Nanobody substitutions against an Owenweeksia lipocalin-like protein

The binder covers a patch of strands and loops on a lipocalin-like domain-containing protein from Owenweeksia hongkongensis, a surface with both aromatic and acidic side chains. All structures and binding outcomes here are computer predictions, not measurements.

Target sequence: MKSWKNLKMLGLALIMAMMSGCGKDDKDDDPTQDDVTITKKYYIKSKIDAEWKLNQTGAKNWCQVGNGLCYSNINGGFFDEVSIFILKENHHFTEGNIPSLIGDTISFDQDEDYYAYFSWGENGKIWSSLNTNASQKDSYLYIQNVEEDGSHSGYKCFKVTGTFKCMVGDLDQTITKPLTEGVFSIRVSEEDV

Starting nanobody (VHH): QVQLVESGGGLVQPGGSLRLSCVDSRSTFRIIFANWYRQAPGKERELVAALFPSGFAEYADSVKGRFTISRDNAKNTVYLQMRDLKPEDTAVYYCNLRLKYGGRYSPWGQGTQVTVSS

Computed backbone of the complex, before any changes:
């Protein structure tokens, strides 16, 4: 079974109802560059080793994955994207159960059946919760709110807001940094089941 | 002790194809995260492709549309299918795997040489 390539920036051409992928449903009408002030509907903001990072967009990104929820915002290329994934083995996220996520505290430990991972690409460097052997026992992603946010190709989408913290590492897995004071407002899609 | 083994490199003409393989014989645990890197002479090692736990793949802009990362969990093998190869793809290619319950690999393996030349 071959995986499909991810499509980014604009318009994902859907071939089958069974597709997974990420893309944008519209364009950000005011693509102002980053500072530390949140001004857009969708964002991920945090301190990575005490330095504030903000990634935000007004565009309705879409992301669809099996046994999971996902969000990705691509600024210019592979190493210029920010992503949050929530995975749950043997589970399907649907419009009927996504609203029930309010109040969940989700681990960053990849050895759990229900966990999150995070990545942040910037200036040719990527930081990810998957690139470190540091303990994630004090790490979490907390879901504060879930609300409907349109659809993508007939699949219900939701805006999910909350907070998170984790340990992240670099591509060579030699440097680990704490990510603290994370907040997010992300657009996720129900699965294609 | 077990070490990652990269294979499938070789000499190929521009426009050709190669499929690289990366194997871990240590464990039957599922591969959940995999990366391919390359290092050309005199350059820093760079990430070429990543296969995330979600099953999504990401690629460096220079190889997007030409390279495909995939995995076969039954064989504990990750592949890099390279098509439309160019002289600038010449490098030693290295992999890195993360397994469910299996931890991370260190140090780097020997890599596999890819040479694209007339």
């Amino acid at each position: 079974m071959k995986s499909w390539k991810n499509l980014k920036m604009l318009g994902l051409a859907l071939i089958m109802a069974m597709m997974s992928g990420c893309g944008k449903d519209d364009k950000d009408d005011d693509p102002t560059q980053d500072d530390v002030t949140i001004t857009k509907k969708y964002y991920i903001k945090s301190k990575i080793d005490a330095e504030w990072k903000l990634n935000q967009t007004g565009a309705k990104n879409w992301c669809q994955v099996g046994n999971g929820l996902c969000y990705s915002n691509i600024n210019g290329g592979f190493f210029d994207e920010v992503s949050i994934f929530i995975l749950k083995e043997n589970h399907h996220f649907t419009e009927g159960n996504i609203p029930s996520l309010i109040g969940d505290t989700i681990s960053f430990d990849q050895d759990e059946d229900y966990y999150a991972y995070f990545s942040w690409g910037e200036n040719g460097k990527i930081w990810s919760s998957l690139n470190t052997n540091a303990s994630q026992k004090d790490s979490y992603l907390y879901i504060q709110n879930v609300e409907e946010d349109g659809s993508h190709s007939g699949y219900k989408c939701f805006k999910v807001t909350g907070t998170f913290k984790c340990m992240v590492g670099d591509l060579d897995q030699t440097i680990t940094k704490p990510l603290t004071e994370g907040v997010f407002s992300i657009r996720v899609s129900e699965e294609d089941v | 002790q077990v070490q990652l083994v990269e294979s499938g490199g070789g000499l190929v003409q521009p426009g050709g194809s190669l499929r690289l393989s990366c194997v871990d014989s240590r464990s039957t645990f599922r591969i959940i995260f995999a990366n391919w890197y390359r290092q050309a002479p005199g350059k820093e090692r760079e990430l070429v492709a990543a296969l995330f736990p979600s099953g999504f793949a990401e690629y460096a802009d220079s190889v997007k549309g030409r390279f495909t990362i995939s995995r076969d969990n039954a064989k504990n093998t990750v592949y890099l299918q390279m098509r439309d190869l160019k002289p600038e793809d010449t490098a030693v290619y290295y992999c890195n795997l993360r397994l469910k319950y299996g931890g991370r690999y260190s140090p780097w393996g020997q890599g596999t040489q890819v040479t694209v030349s007339s």

Numbering runs sequentially along each chain, without an antibody scheme. Every substitution is in the binder, and each candidate is compared with the baseline, the best design so far.

The first candidate is Lys100→Gln/Arg104→Leu, in CDR3. Lys100 forms a salt bridge with target Glu89 and hydrogen-bonds to the backbone of target Gln110 and Glu112, while Arg104 rests on target Asn133. The predicted interaction is weaker, and the baseline stays. No reliable pose emerges. Losing positive charge near an acidic loop may be the cause, though the two substitutions cannot be separated.

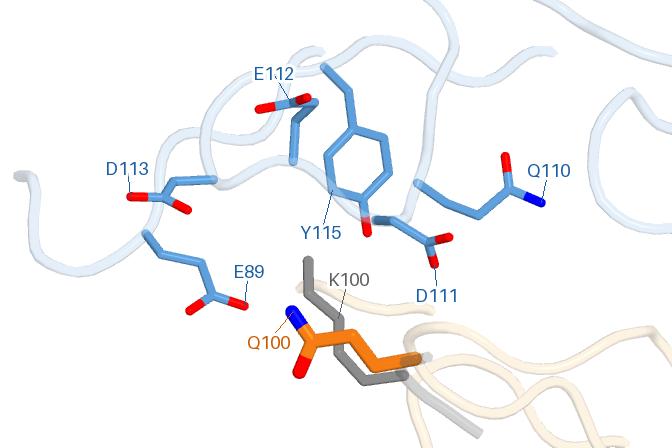
Lys100→Gln near target Glu89 and Gln110 to Asp113, with the old side chain gray, the new one orange and target residues blue. In every panel, a dashed line is a polar contact in that particular model; the text goes by what most predictions agree on, which may be fewer bonds.

In Ser54→Asn/Arg104→Pro, the CDR2 serine starts against target Val65 and Phe85, hydrogen-bonded to target Tyr117, and the arginine lies on target Asn133. Predicted affinity increases, and this becomes the baseline. Asn54 keeps those contacts, reaches target Asn67 and adds a bond from its backbone to Tyr117. Pro104 still meets Asn133, though binder Leu99 loses a bond to target Gln110. Either the extra bond or a stiffer CDR3 could account for the gain.

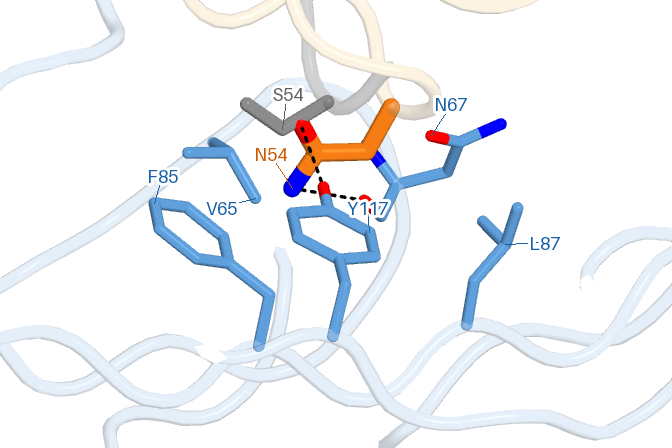
Ser54→Asn beside target Val65, Asn67, Phe85 and Tyr117.

Phe52→Leu/Asn54→Ser changes a CDR2 ring that sits on target Phe78, Tyr117 and Leu130, and reverts the asparagine just introduced. The pair is predicted to help binding and is carried forward. Leu52 only grazes Tyr117 and Leu130, while Ser54 keeps both bonds to Tyr117. Binder Lys100 gains a salt bridge to target Asp113 and binder Tyr37 a bond to target Gln173, although binder Tyr105 leaves target Asn131. Smaller side chains may let the nanobody seat better.

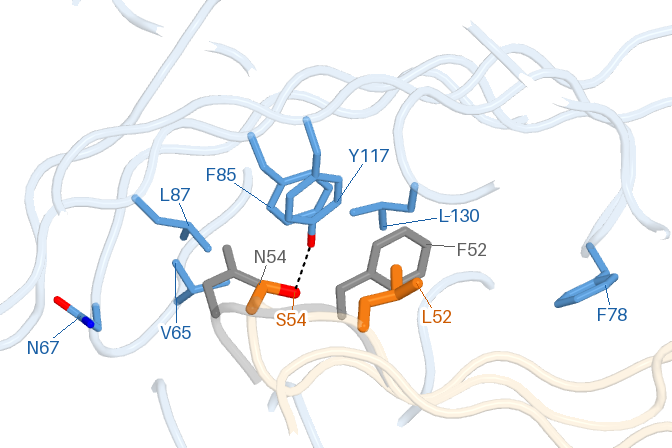
Phe52→Leu and Asn54→Ser among target Phe78, Phe85, Tyr117 and Leu130.

Glu58→Ser replaces a CDR2 residue that touches target Phe78 and lies close to the like charge of target Glu81. The variant is predicted to bind better and takes over as the baseline. Ser58 nestles against target Gly77, Phe78 and Phe79 and hydrogen-bonds to the Phe78 backbone. Binder Phe33 and Ala50 gain contact with Phe78, and binder Leu47 with Phe79. A small, neutral side chain probably relieves repulsion and lets this aromatic loop come closer.

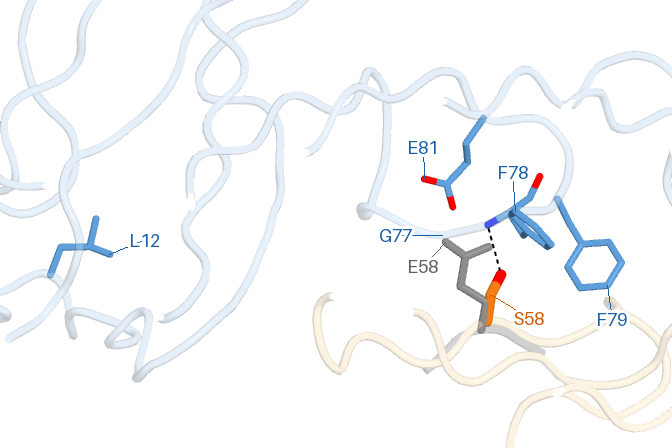
Glu58→Ser near target Gly77, Phe78, Phe79 and Glu81.

Ser54→Asn/Ser58→Met alters the serine touching target Phe85 and Tyr117 and the one on the target's Phe78 loop. This binder is modelled to engage much less tightly and is dropped. Asn54 retains a bond to Tyr117, but Met58 touches only Phe78, without the backbone bond, and binder Phe33 and Ala50 lose that ring. Since Asn54 appeared in an earlier gain, the bulk of methionine is the likelier culprit.

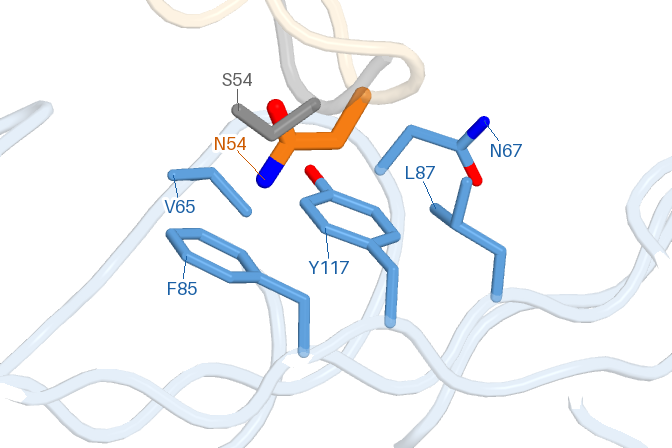
Ser54→Asn with target Val65, Phe85, Leu87 and Tyr117.

Ser54→Leu/Lys100→His swaps the hydroxyl bonded to target Tyr117 and the amine bridging target Glu89 and Asp113. We'd expect far weaker binding, so the baseline holds. The complex cannot be placed with confidence. Leucine's side chain cannot hydrogen-bond, and histidine is shorter than lysine and mostly neutral, so either could be responsible.

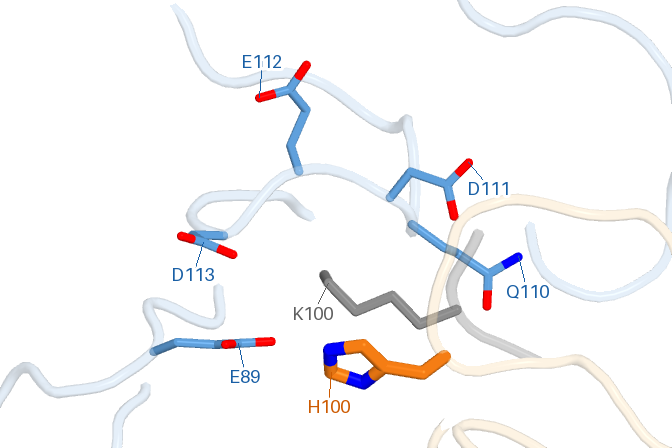
Lys100→His, overlaid on the earlier design's pose, near target Glu89, Asp111 and Asp113.

Tyr105→Val changes a CDR3 residue that hydrogen-bonds to the backbone of target Leu130, packs against target Gln173 and bonds through its own backbone to target Asn133. The predicted interaction is much weaker, and the substitution is discarded. Of these contacts, only the bond to Asn133 survives. Valine apparently lacks the reach and the hydroxyl to span this site.

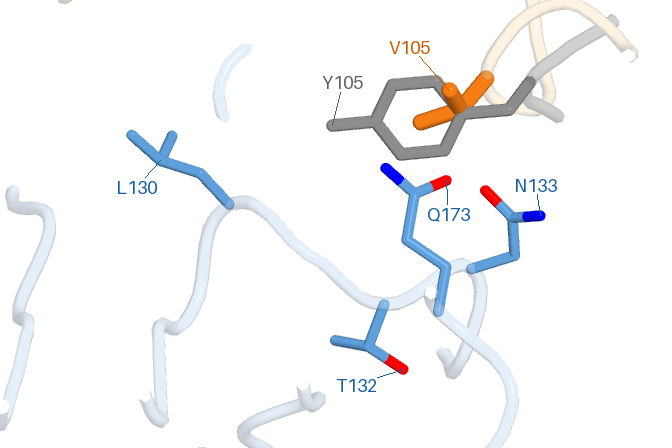
Tyr105→Val beside target Leu130, Asn133 and Gln173.

Phe56→Leu/Tyr105→Glu pairs another change to that tyrosine with one to the CDR2 ring lying on target Val65, Gly76 and Phe85. Computed affinity falls sharply, leaving the baseline in place. Leu56 touches target Ser20 and Phe85 but neither Val65 nor Gly76. Glu105 retains target Asn133 and Gln173 but, like valine, misses the Leu130 backbone. Both losses plausibly contribute.

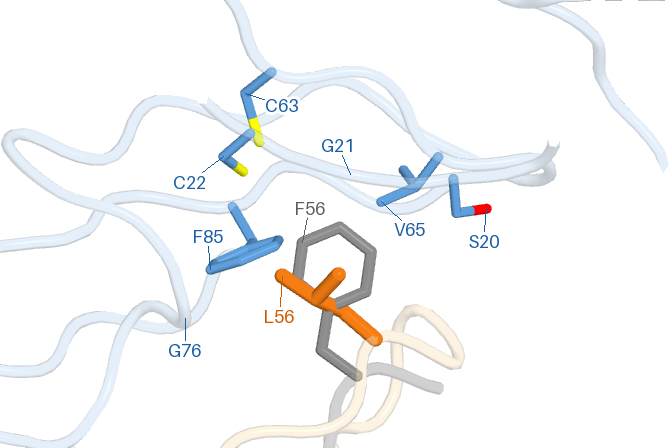
Phe56→Leu near target Ser20, Val65, Gly76 and Phe85.

In Arg98→Pro/Lys100→Val, the CDR3 arginine hydrogen-bonds to target Asn133 and the Thr132 backbone, and the lysine grips the target's acidic loop. The pair is predicted to hurt binding badly and is not kept. No dependable pose results. Both positive charges disappear, and proline may also distort CDR3.

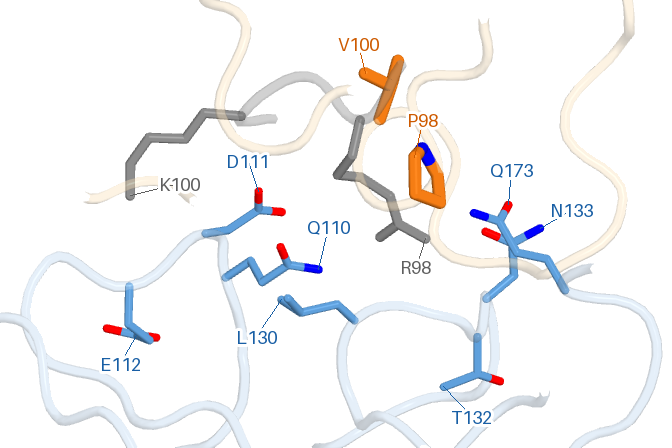
Arg98→Pro and Lys100→Val, overlaid on the earlier design's pose, near target Asp111, Glu112, Thr132 and Asn133.

Asn96→Gln/Leu99→Lys lengthens a CDR3 amide bonded to target Gln173 and replaces a leucine that just brushes target Asp111. The variant is predicted to bind far worse and is set aside. Its placement is uncertain, and the old contacts do little to explain so large a drop. A positive charge near this acidic loop is evidently no guarantee of a gain.

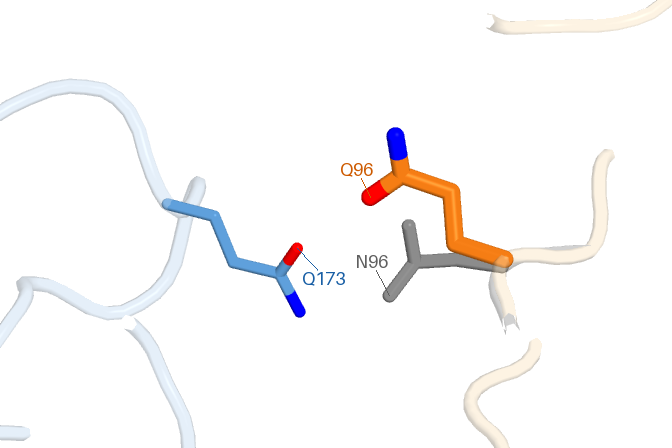
Asn96→Gln, overlaid on the earlier design's pose, beside target Gln173.

Phe56→Arg changes only the ring on target Val65, Gly76 and Phe85. This binder is modelled to hold on much less tightly, and the baseline remains. It has no trustworthy pose. A flexible, charged side chain probably makes a poor substitute for a flat ring on this nonpolar patch.

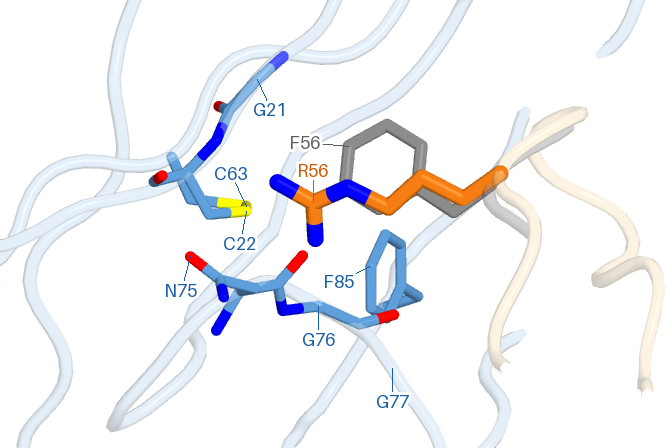
Phe56→Arg, overlaid on the earlier design's pose, near target Cys63, Gly76 and Phe85.

Asn35→Glu/Ser54→Met alters a CDR1 residue in faint contact with target Phe78 and Gln173, along with the serine bonded to target Tyr117. We'd expect much weaker binding, and neither is retained. Glu35 only skims target Asn131 and Leu171. Met54 spreads over target Val65, Asn67, Phe85 and Leu87 but loses the hydrogen bond. The extra packing may not repay that loss, and the new charge may add a cost.

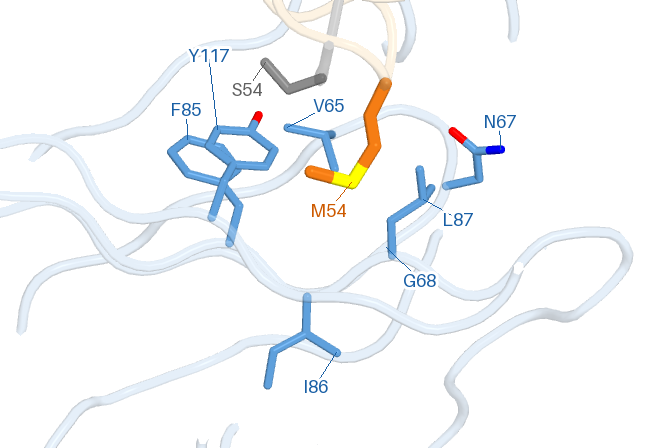
Ser54→Met among target Val65, Asn67, Phe85, Leu87 and Tyr117.

Phe56→Asn/Lys100→Ala removes the ring on target Val65 and Phe85 and the salt bridges to target Glu89 and Asp113. The predicted interaction is far weaker, so the baseline stands. No convincing pose is found, which fits the loss of a nonpolar anchor and a charged one together.

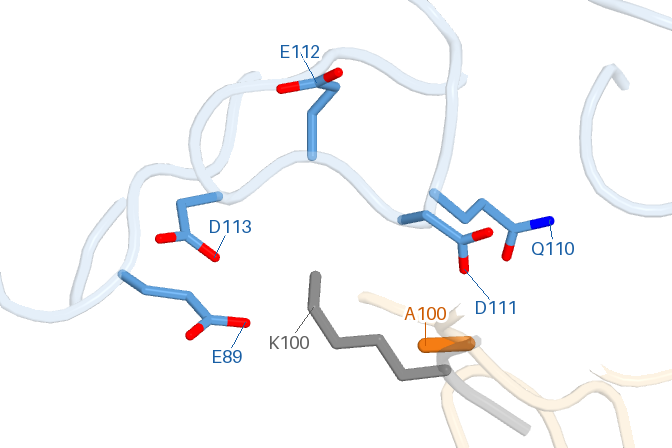
Lys100→Ala, overlaid on the earlier design's pose, near target Glu89, Asp111 and Asp113.

Phe56→Ile/Pro104→Arg replaces the same ring and a proline in marginal contact with target Asn133. Predicted affinity drops steeply, and the candidate is rejected. Ile56 keeps target Val65 and Phe85 but loses Gly76, while Arg104 packs against Asn133 as it did originally. Poorer coverage by a branched side chain, a looser CDR3, or both may be responsible.

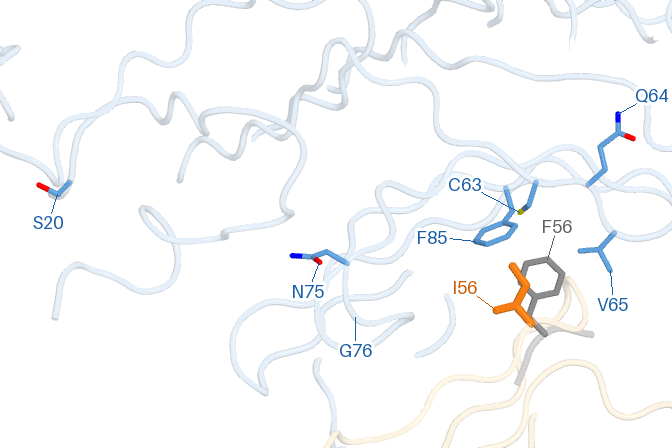
Phe56→Ile near target Val65, Gly76 and Phe85.

In Pro53→Val/Leu99→Thr, the CDR2 proline sits against target Tyr117 and Leu130, and the leucine hardly reaches target Asp111. The pair is computed to harm binding severely and is dropped. The binder has no well-defined pose. Proline may hold CDR2 in shape, though Leu99 could also matter more than its contacts suggest.

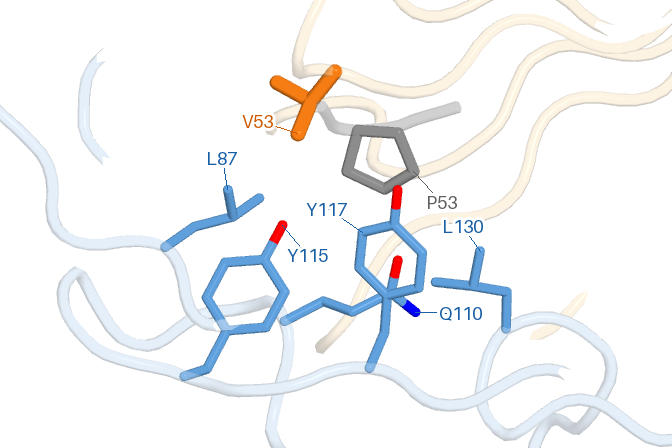
Pro53→Val, overlaid on the earlier design's pose, beside target Tyr117 and Leu130.

Arg30→Leu/Leu52→Phe changes a CDR1 residue salt-bridged to target Glu89 and a leucine that in the baseline lies on target Gly77 and Phe78. The variant is predicted to bind much worse and is not adopted. The pose shifts: Leu30 makes no lasting contact, Phe52 meets target Phe79 and Glu81, and binder Ser58 loses its bond to the Phe78 backbone. The missing salt bridge, the larger ring, or both may displace the binder.

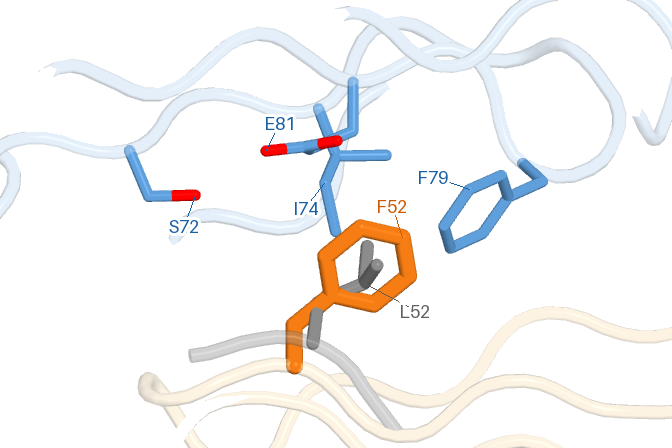
Leu52→Phe near target Phe79 and Glu81, with the old binder overlaid on the new pose.

The best design overall is Phe52→Leu/Glu58→Ser/Arg104→Pro relative to the start. It has a confidently modelled interface and is predicted to bind far better than the starting nanobody.

Final sequence: QVQLVESGGGLVQPGGSLRLSCVDSRSTFRIIFANWYRQAPGKERELVAALLPSGFASYADSVKGRFTISRDNAKNTVYLQMRDLKPEDTAVYYCNLRLKYGGPYSPWGQGTQVTVSS

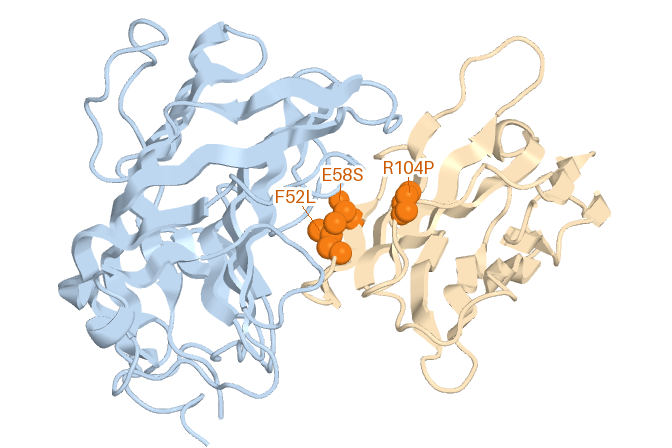
The final complex, with the target pale blue, the binder pale orange and side chains that differ from the start as orange spheres.

On the target's nonpolar side, the predictions favor a small, neutral serine at binder position 58 against the Gly77 to Phe79 loop, and a phenylalanine at 56 over target Val65, Gly76 and Phe85. Both preferences have support from single substitutions. Paired changes suggest leucine at 52, proline at 53 and a small hydrogen-bonding residue at 54 for target Tyr117. Binder framework residues Tyr37 and Leu47, never varied, cover target Leu171.

On the polar side, the predictions favor binder Tyr105 reaching the target's Leu130 backbone, also supported by a single substitution. Binder Lys100 against target Glu89 and Asp113, Arg30 against Glu89, Arg98 at target Thr132 and Asn133, Asn96 at target Gln173, and Pro104 all look worth keeping, though each was changed only in pairs. The predictions disfavor acid or bulk at 58, large nonpolar side chains at 54, loss of the ring at 56 or 105, and removal of the positive charges facing the target's acidic residues.